The binder covers a largely helical surface of the target, a bacterial protein from the group of mannosyltransferase OCH1 and related enzymes. Aromatic and aliphatic side chains lie among charged ones on this patch, and the 72-residue minibinder meets it with its first and third helices.

Target sequence: MIPKIIHYCWFGRSPLSELTKQCIASWEKYCPEYKIIRWDENNVDLNSCSFVRQAYKEKKWAFVSDYVRLKVVNEYGGIYLDTDVELIKPLDDLLIYPAYIGL

Starting binder: EEELRLFFDLLKDIYLTLSPEERRRNRRRVRREIKRRLKNIKNEEHKEVIKEIAKEFFPEFAEFFEEVLEKN

The predicted pose of the binder on its target:
Amino acid sequence: MIPKIIHYCWFGRSPLSELTKQCIASWEKYCPEYKIIRWDENNVDLNSCSFVRQAYKEKKWAFVSDYVRLKVVNEYGGIYLDTDVELIKPLDDLLIYPAYIGL
Amino acid sequence: EEELRLFFDLLKDIYLTLSPEERRRNRRRVRREIKRRLKNIKNEEHKEVIKEIAKEFFPEFAEFFEEVLEKN
């Protein structure tokens, strides 16, 4: 059974965009039993891996997120959602449509 | 940059969707996907990053990643 955890990443030390806030709100609305965990500079050791350290130095936030999502899903289980994914119904009832959801 | 994207997409599809047991049972299929998706990776810096990350998350396939990339 997959743990009821939703992971997301937000690197760059910028405020969440309004789109991202809207997407997270949809996760809270449709997945109230899920724990939502944000990963950023405050809880990720960016010096643990040379790739991540260099990617962060070069401000390649997408690659930092690519690495961190692998690590956290491996350690904790659950699912990872991109911050541009808006849910329209519970995950237990969905086939995830990244391309359709991102329309 | 596009080459690293292909690698992270491979990890998403194989590492995050299959258990270690499922990867072991489907070893030939996993090797085929590794070869197919990485066959055009030529950048030496990307090869080194891929080998390093594969060793961390895919230790059971680490030597195969090296073999595929060496032939490119």

All structures here are computed, and each verdict on binding is a prediction from a modeled interface, not a measurement. The starting binder is the first reference, and a mutant takes over that role only if it ranks better.

The first mutant changes binder Leu4 to Val and Val49 to Glu. Leu4, in the first helix, lies against target Phe63, and Val49, in the third, against target Phe51. The pair ranks worse and is dropped. The binder shifts, with Val4 touching both rings and Glu49 still beside Phe51. A carboxylate probably makes a poor neighbor for that nonpolar ring, though the two replacements cannot be judged separately.

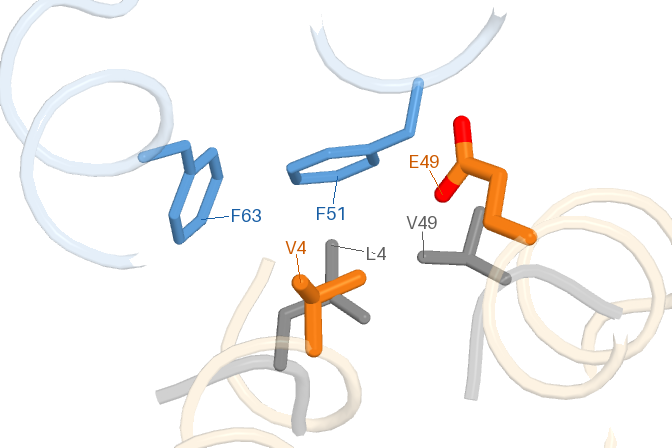
Leu4 to Val and Val49 to Glu, with old side chains in gray, new ones in orange, and target Phe51 and Phe63 in blue. These views use one predicted model apiece and draw its polar contacts as dashes; a bond that most other predictions lack is treated as absent in the text.

Binder Leu16 to Met alters a first-helix residue that touches target Leu70 and Val73. Computed binding is essentially unchanged, so leucine stays. Methionine finds no lasting partner, while contacts appear elsewhere, including a salt bridge from binder Lys12 to target Asp82. Either these compensate or the leucine contacts contribute little.

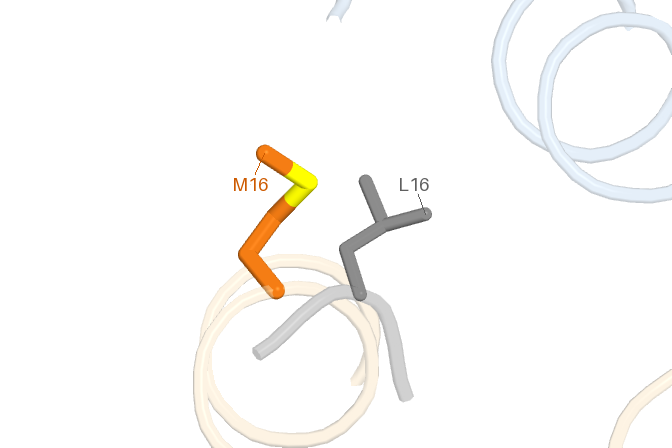
Leu16 to Met, with the old binder overlaid on the new pose and no target residue near enough to show.

Next come binder Tyr15 to Leu and Val49 to Ile. The tyrosine, in the first helix, rests on target Leu70 and Asn74 and hydrogen-bonds to the latter, while the valine meets target Phe51. This mutant is a better predicted binder and becomes the reference. Leu15 has no persistent contact, Ile49 stays on Phe51, and binder Phe57 now reaches Asn74. Isoleucine may cover the ring more fully, or removing tyrosine may make room for Phe57, but neither effect is isolated.

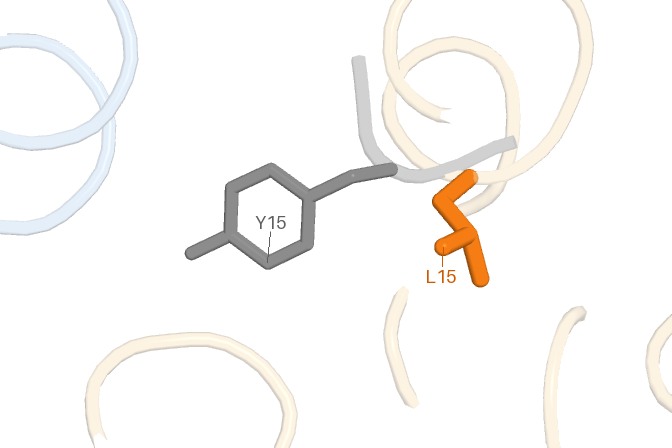
Tyr15 to Leu, with the old binder superposed on the new pose and no target residue within drawing range.

Binder Phe8 to Tyr adds a hydroxyl to a first-helix ring seated among target Phe51, Phe63 and Asp66. Computed binding goes down sharply, and phenylalanine is retained. The mutant cannot be placed reliably on the target. The site plausibly lacks either room or a hydrogen-bond partner for a buried hydroxyl.

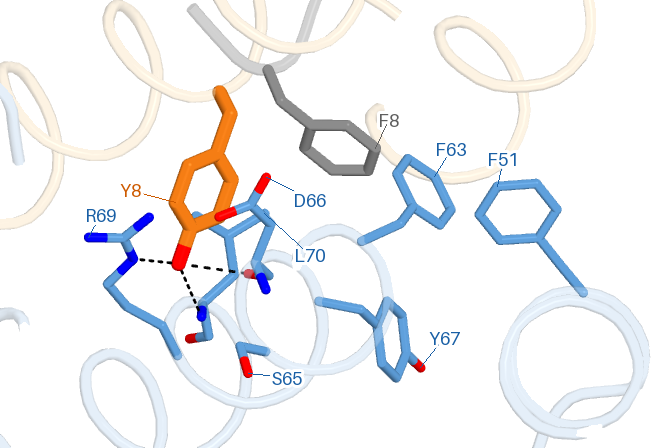
Phe8 to Tyr amid target Phe51, Phe63, Asp66, Tyr67 and Leu70.

One helical turn along, binder Lys12 to Trp replaces a positive side chain that sits near the likewise positive target Arg69. The replacement is predicted to boost binding and is carried forward. Tryptophan spreads over target Arg69, Leu70, Val73 and Tyr80, and binder Leu15 picks up target Val73 and Asn74. The gain likely combines relief of charge repulsion with burial of nonpolar surface under the broad indole ring.

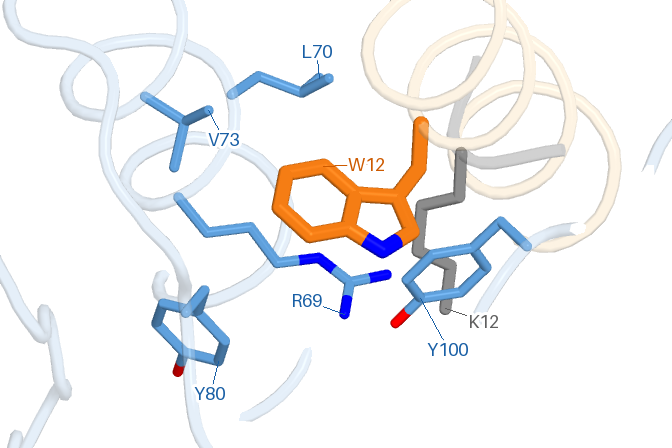
Lys12 to Trp near target Arg69, Leu70, Val73 and Tyr80, with the old binder overlaid on the new pose.

Binder Trp12 to Phe puts a smaller ring on that patch of target Arg69, Leu70, Val73 and Tyr80. The mutant is inferior by the score and is set aside. Phenylalanine reaches the same residues, so the identity of the partners does not explain the loss. It presumably covers them less completely.

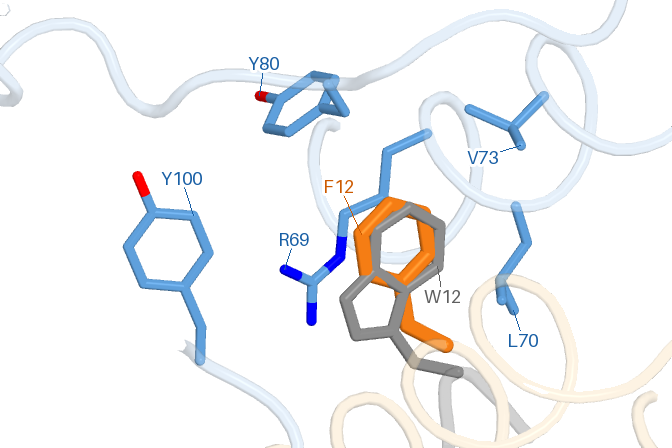
Trp12 to Phe beside target Arg69, Leu70, Val73 and Tyr80.

Binder Leu15 to Glu is paired with Ile53 to Trp. In the reference, Leu15 lies across target Leu70, Val73 and Asn74, and Ile53, in the third helix, leans on target Phe51. The combination ranks far worse and is discarded. No dependable arrangement of the complex emerges. Charge on a mostly nonpolar patch, excess bulk beside Phe51, or both could be responsible.

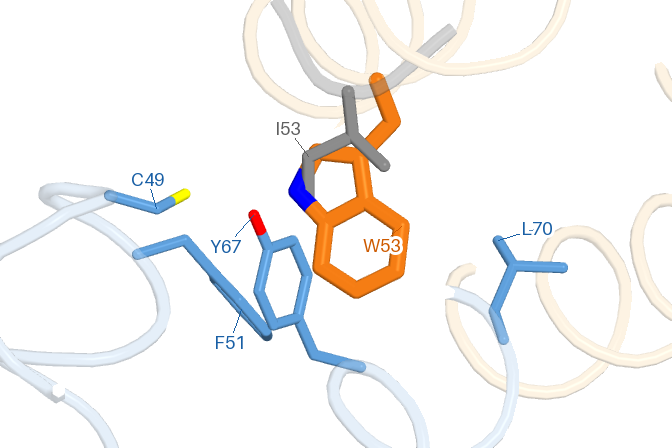
Ile53 to Trp with target Cys49, Phe51, Tyr67 and Leu70.

Binder Trp12 to Ile swaps the indole covering target Arg69, Leu70, Val73 and Tyr80 for a branched aliphatic group. Computed binding goes down, leaving tryptophan in place. Isoleucine falls short of Tyr80, and binder Leu15 loses Val73. Together with the phenylalanine result, this suggests that the position rewards breadth as well as hydrophobicity.

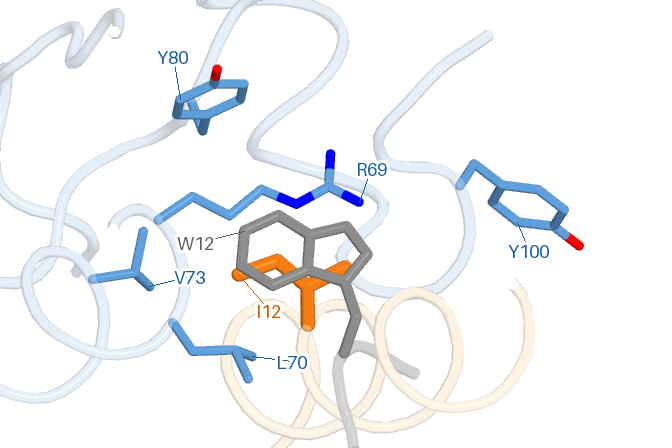
Trp12 to Ile facing target Arg69, Leu70, Val73 and Tyr80.

Binder Ile53 to Phe places an aromatic ring where isoleucine contacts target Phe51. The result is a much poorer predicted binder, and the reference stands. The new ring touches target Cys49 and Tyr67 as well as Phe51, but binder Phe8 loses Tyr67. Despite its wider reach, the larger side chain may disturb the fit around Phe8.

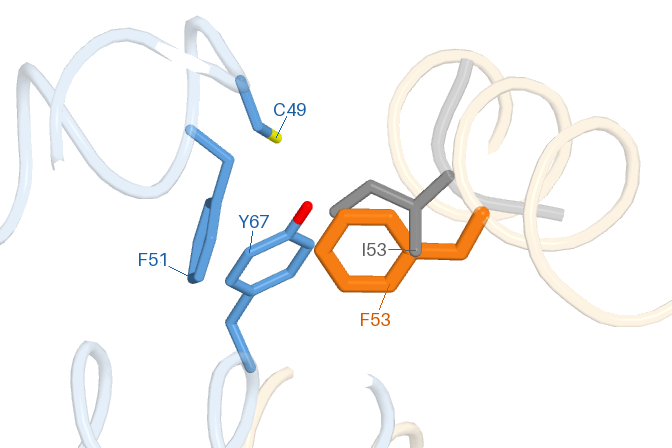
Ile53 to Phe among target Cys49, Phe51 and Tyr67.

Adjacent first-helix residues change together in binder Leu11 to Asn and Trp12 to Pro. Both originals touch target Leu70, and the tryptophan also covers target Arg69, Val73 and Tyr80. The pair is predicted to diminish binding greatly and is not kept. In a shifted pose, Asn11 hydrogen-bonds to the backbone of target Ile101 and Gly102, while Pro12 has no stable partner. Proline probably distorts the helix besides removing the indole, although the loss of Leu11 may also matter.

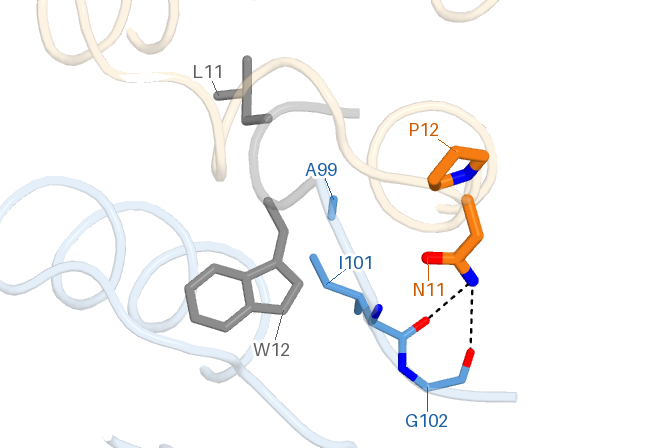
Trp12 to Pro and Leu11 to Asn near target Ala99, Ile101 and Gly102, with the old binder superposed on the new pose.

Binder Glu1 to Met accompanies Ile53 to Ala. The terminal glutamate touches target Phe63, and the isoleucine touches target Phe51. This mutant is far inferior by the score, so both replacements are dropped. Met1 contacts target Phe51, Gln54, Ala55 and Phe63, but Ala53 holds nothing, the pose moves, and binder Leu4 and Phe8 both leave Phe63. Methionine may compete for that ring, or alanine may leave too little support at Phe51.

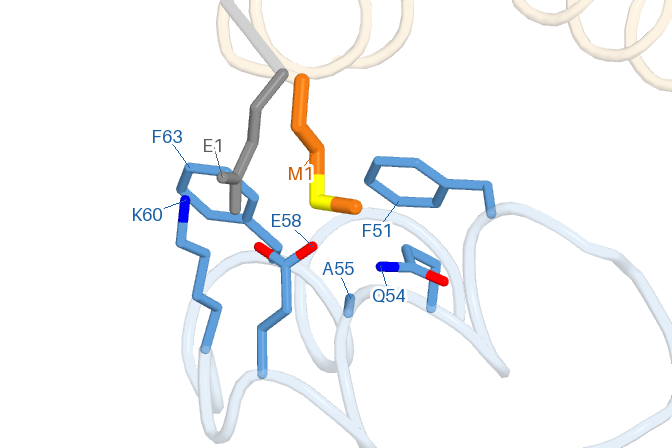
Glu1 to Met near target Phe51, Gln54, Ala55 and Phe63, with the old binder overlaid on the new pose.

In the third helix, binder Phe57 to His changes a ring nestled against target Tyr67, Leu70, Lys71 and Asn74. Computed binding falls steeply, and phenylalanine stays. Histidine hydrogen-bonds to Tyr67 and has a backbone hydrogen bond with Asn74, while binder Leu15 loses Leu70 and Asn74. The polar bonds apparently fail to repay the loss of nonpolar packing.

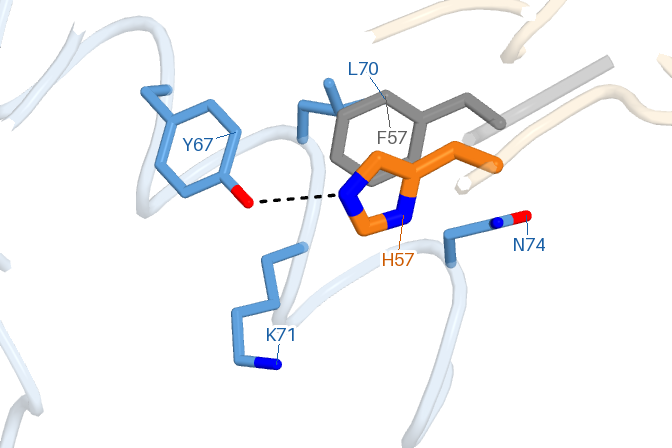
Phe57 to His against target Tyr67, Leu70, Lys71 and Asn74.

Binder Leu16 to Val shortens a side chain that has no persistent target contact in the current reference. The mutant ranks better and becomes the new reference. Valine only grazes target Ala99, so the contacts do not explain the gain.

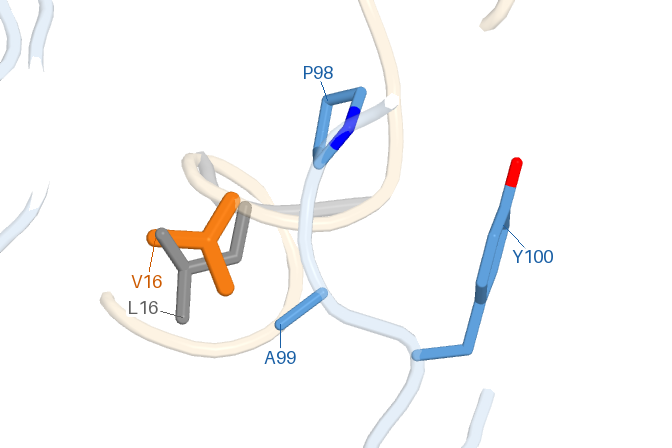
Leu16 to Val near target Pro98, Ala99 and Tyr100.

Binder Phe8 to Val removes a ring that now spans target Phe51, Phe63, Asp66, Tyr67 and Leu70. The replacement is predicted to diminish binding severely and is discarded. Valine keeps Asp66 and Leu70 but reaches none of the aromatic residues, probably leaving a gap in the middle of the interface.

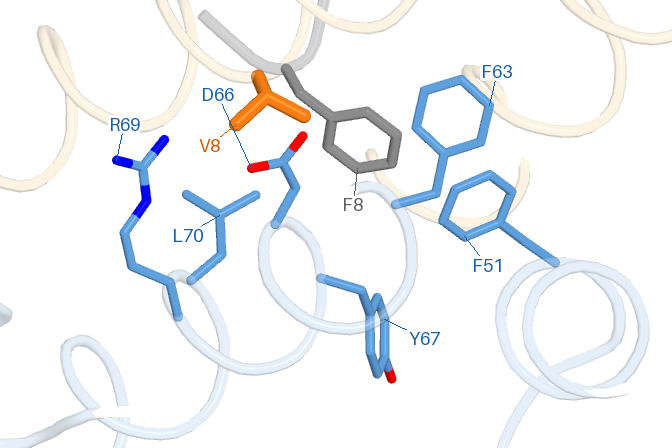
Phe8 to Val surrounded by target Phe51, Phe63, Asp66, Tyr67 and Leu70.

Another mutant combines binder Val16 to Ile with Glu33 to Lys. Val16 brushes target Ala99, and Glu33, in the second helix, has no regular partner on the target. The ranking hardly moves, and the reference is unchanged. Neither new residue holds a target contact, which fits peripheral roles. A salt bridge appears between binder Asp9 and target Arg69 without evident net benefit.

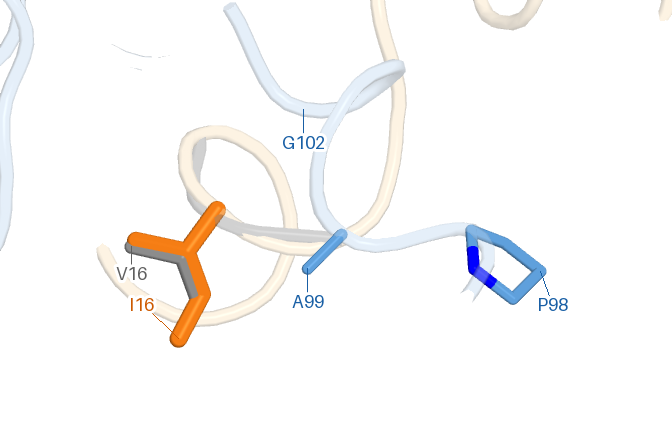
Val16 to Ile near target Pro98, Ala99 and Gly102.

Binder Leu4 to Arg introduces charge where leucine lies on target Phe51 and Phe63. It ranks far worse, so leucine remains. Arginine still touches both rings but comes close to target Lys60, while binder Phe8 loses Phe63 and binder Ile53 loses Phe51. Repulsion between the positive groups may unsettle the whole nonpolar cluster.

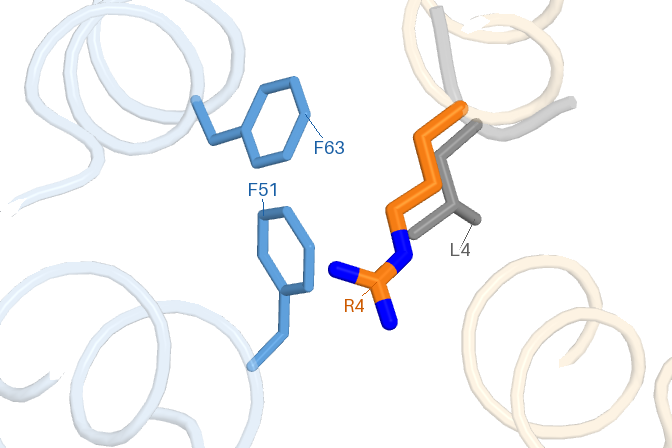
Leu4 to Arg beside target Phe51 and Phe63.

In the second helix, binder Arg37 to Trp replaces a residue in marginal contact with target Leu103. The mutant is a poorer predicted binder and is set aside. Tryptophan gains no lasting contact, and binder Leu4, Phe8 and Leu15 lose target Phe51, Tyr67 and Leu70, respectively. The effect seems indirect, perhaps acting through the seating of the first helix.

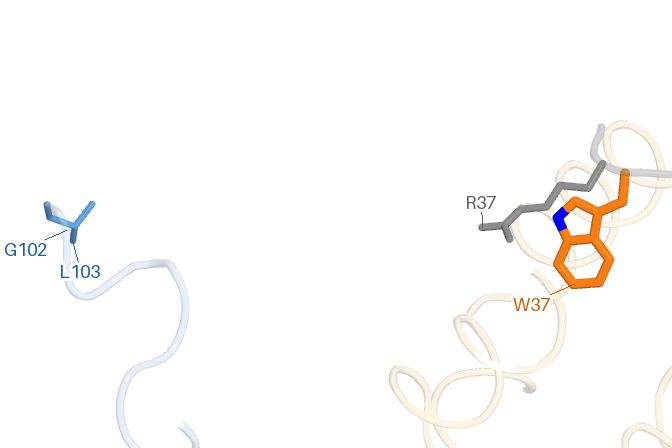
Arg37 to Trp near target Gly102 and Leu103.

Binder Phe57 to Lys trades the ring on target Tyr67, Leu70, Lys71 and Asn74 for a flexible, positive chain. The mutant is far inferior by the score and is dropped. Its placement on the target is uncertain. Lost ring packing is a likely cause, as with histidine, and repulsion from Lys71 could add to it.

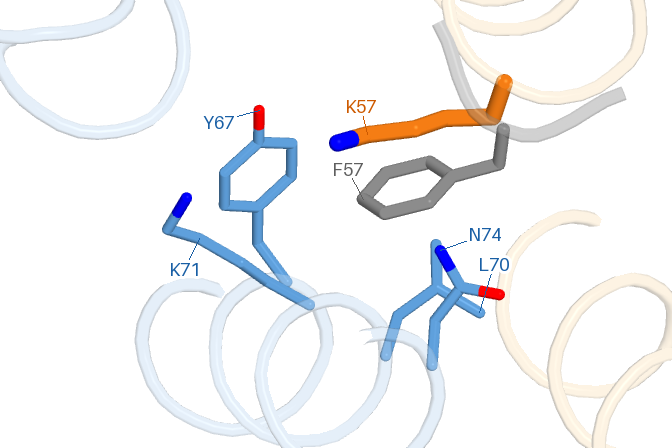
Phe57 to Lys with target Tyr67, Leu70, Lys71 and Asn74.

Binder Phe8 to Arg comes with Leu15 to Ser. Phe8 sits among target Phe51, Phe63, Asp66, Tyr67 and Leu70, while Leu15 covers target Leu70, Val73 and Asn74. Computed binding goes down by a wide margin, and neither replacement is kept. No trustworthy pose results. Both changes put polar groups at largely nonpolar sites, and the other position 8 mutants suggest that losing Phe8 could suffice, though its share is not isolated here.

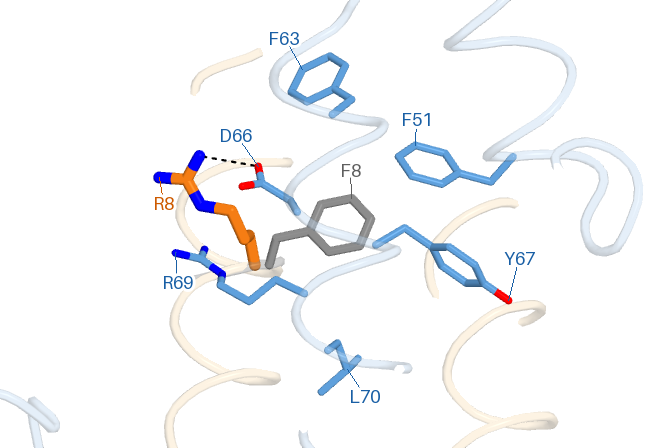
Phe8 to Arg amid target Phe51, Phe63, Asp66, Tyr67 and Leu70.

The best design overall carries Lys12 to Trp, Tyr15 to Leu, Leu16 to Val and Val49 to Ile. It ranks far better than the starting binder, and its interface is predicted with confidence.

Final binder: EEELRLFFDLLWDILVTLSPEERRRNRRRVRREIKRRLKNIKNEEHKEIIKEIAKEFFPEFAEFFEEVLEKN

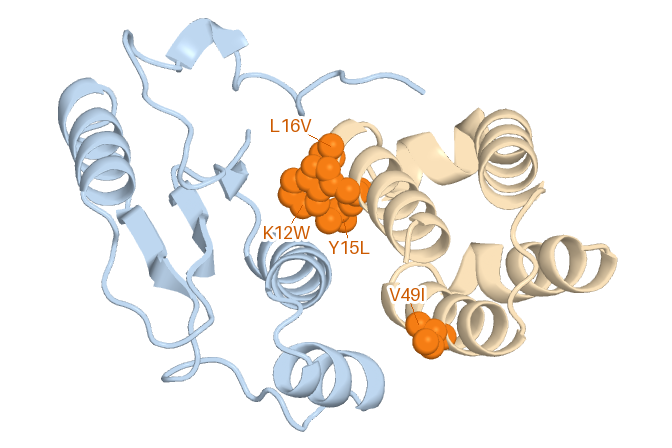
The whole final complex, with the target in pale blue, the binder in pale orange, and side chains that differ from the start as orange spheres.

Against this target, the predictions favor a nonpolar face built around binder Phe8, Trp12 and Phe57. Position 8 prefers phenylalanine among target Phe51, Phe63 and Tyr67, where even tyrosine fares badly. Position 12 does best with a broad indole stretching from target Arg69 to Tyr80, and position 57 with a nonpolar ring against target Tyr67, Leu70 and Lys71.

Around these rings, the favored design has medium-sized aliphatic residues: binder Leu4, Ile49 and Ile53 on target Phe51, and binder Leu11 and Leu15 on target Leu70. Valine is preferred to leucine at peripheral position 16, for unclear reasons. Modeled salt bridges join binder Glu1, Arg5 and Glu56 to target Lys60, Asp66 and Lys71, respectively, though none is tested alone. The predictions argue against positive charge near target Lys60, Arg69 or Lys71, polar groups within the nonpolar face, aromatic bulk at binder position 53, and probably proline in the first helix. They favor preserving the fit of this core over adding contacts or hydrogen bonds that disturb it.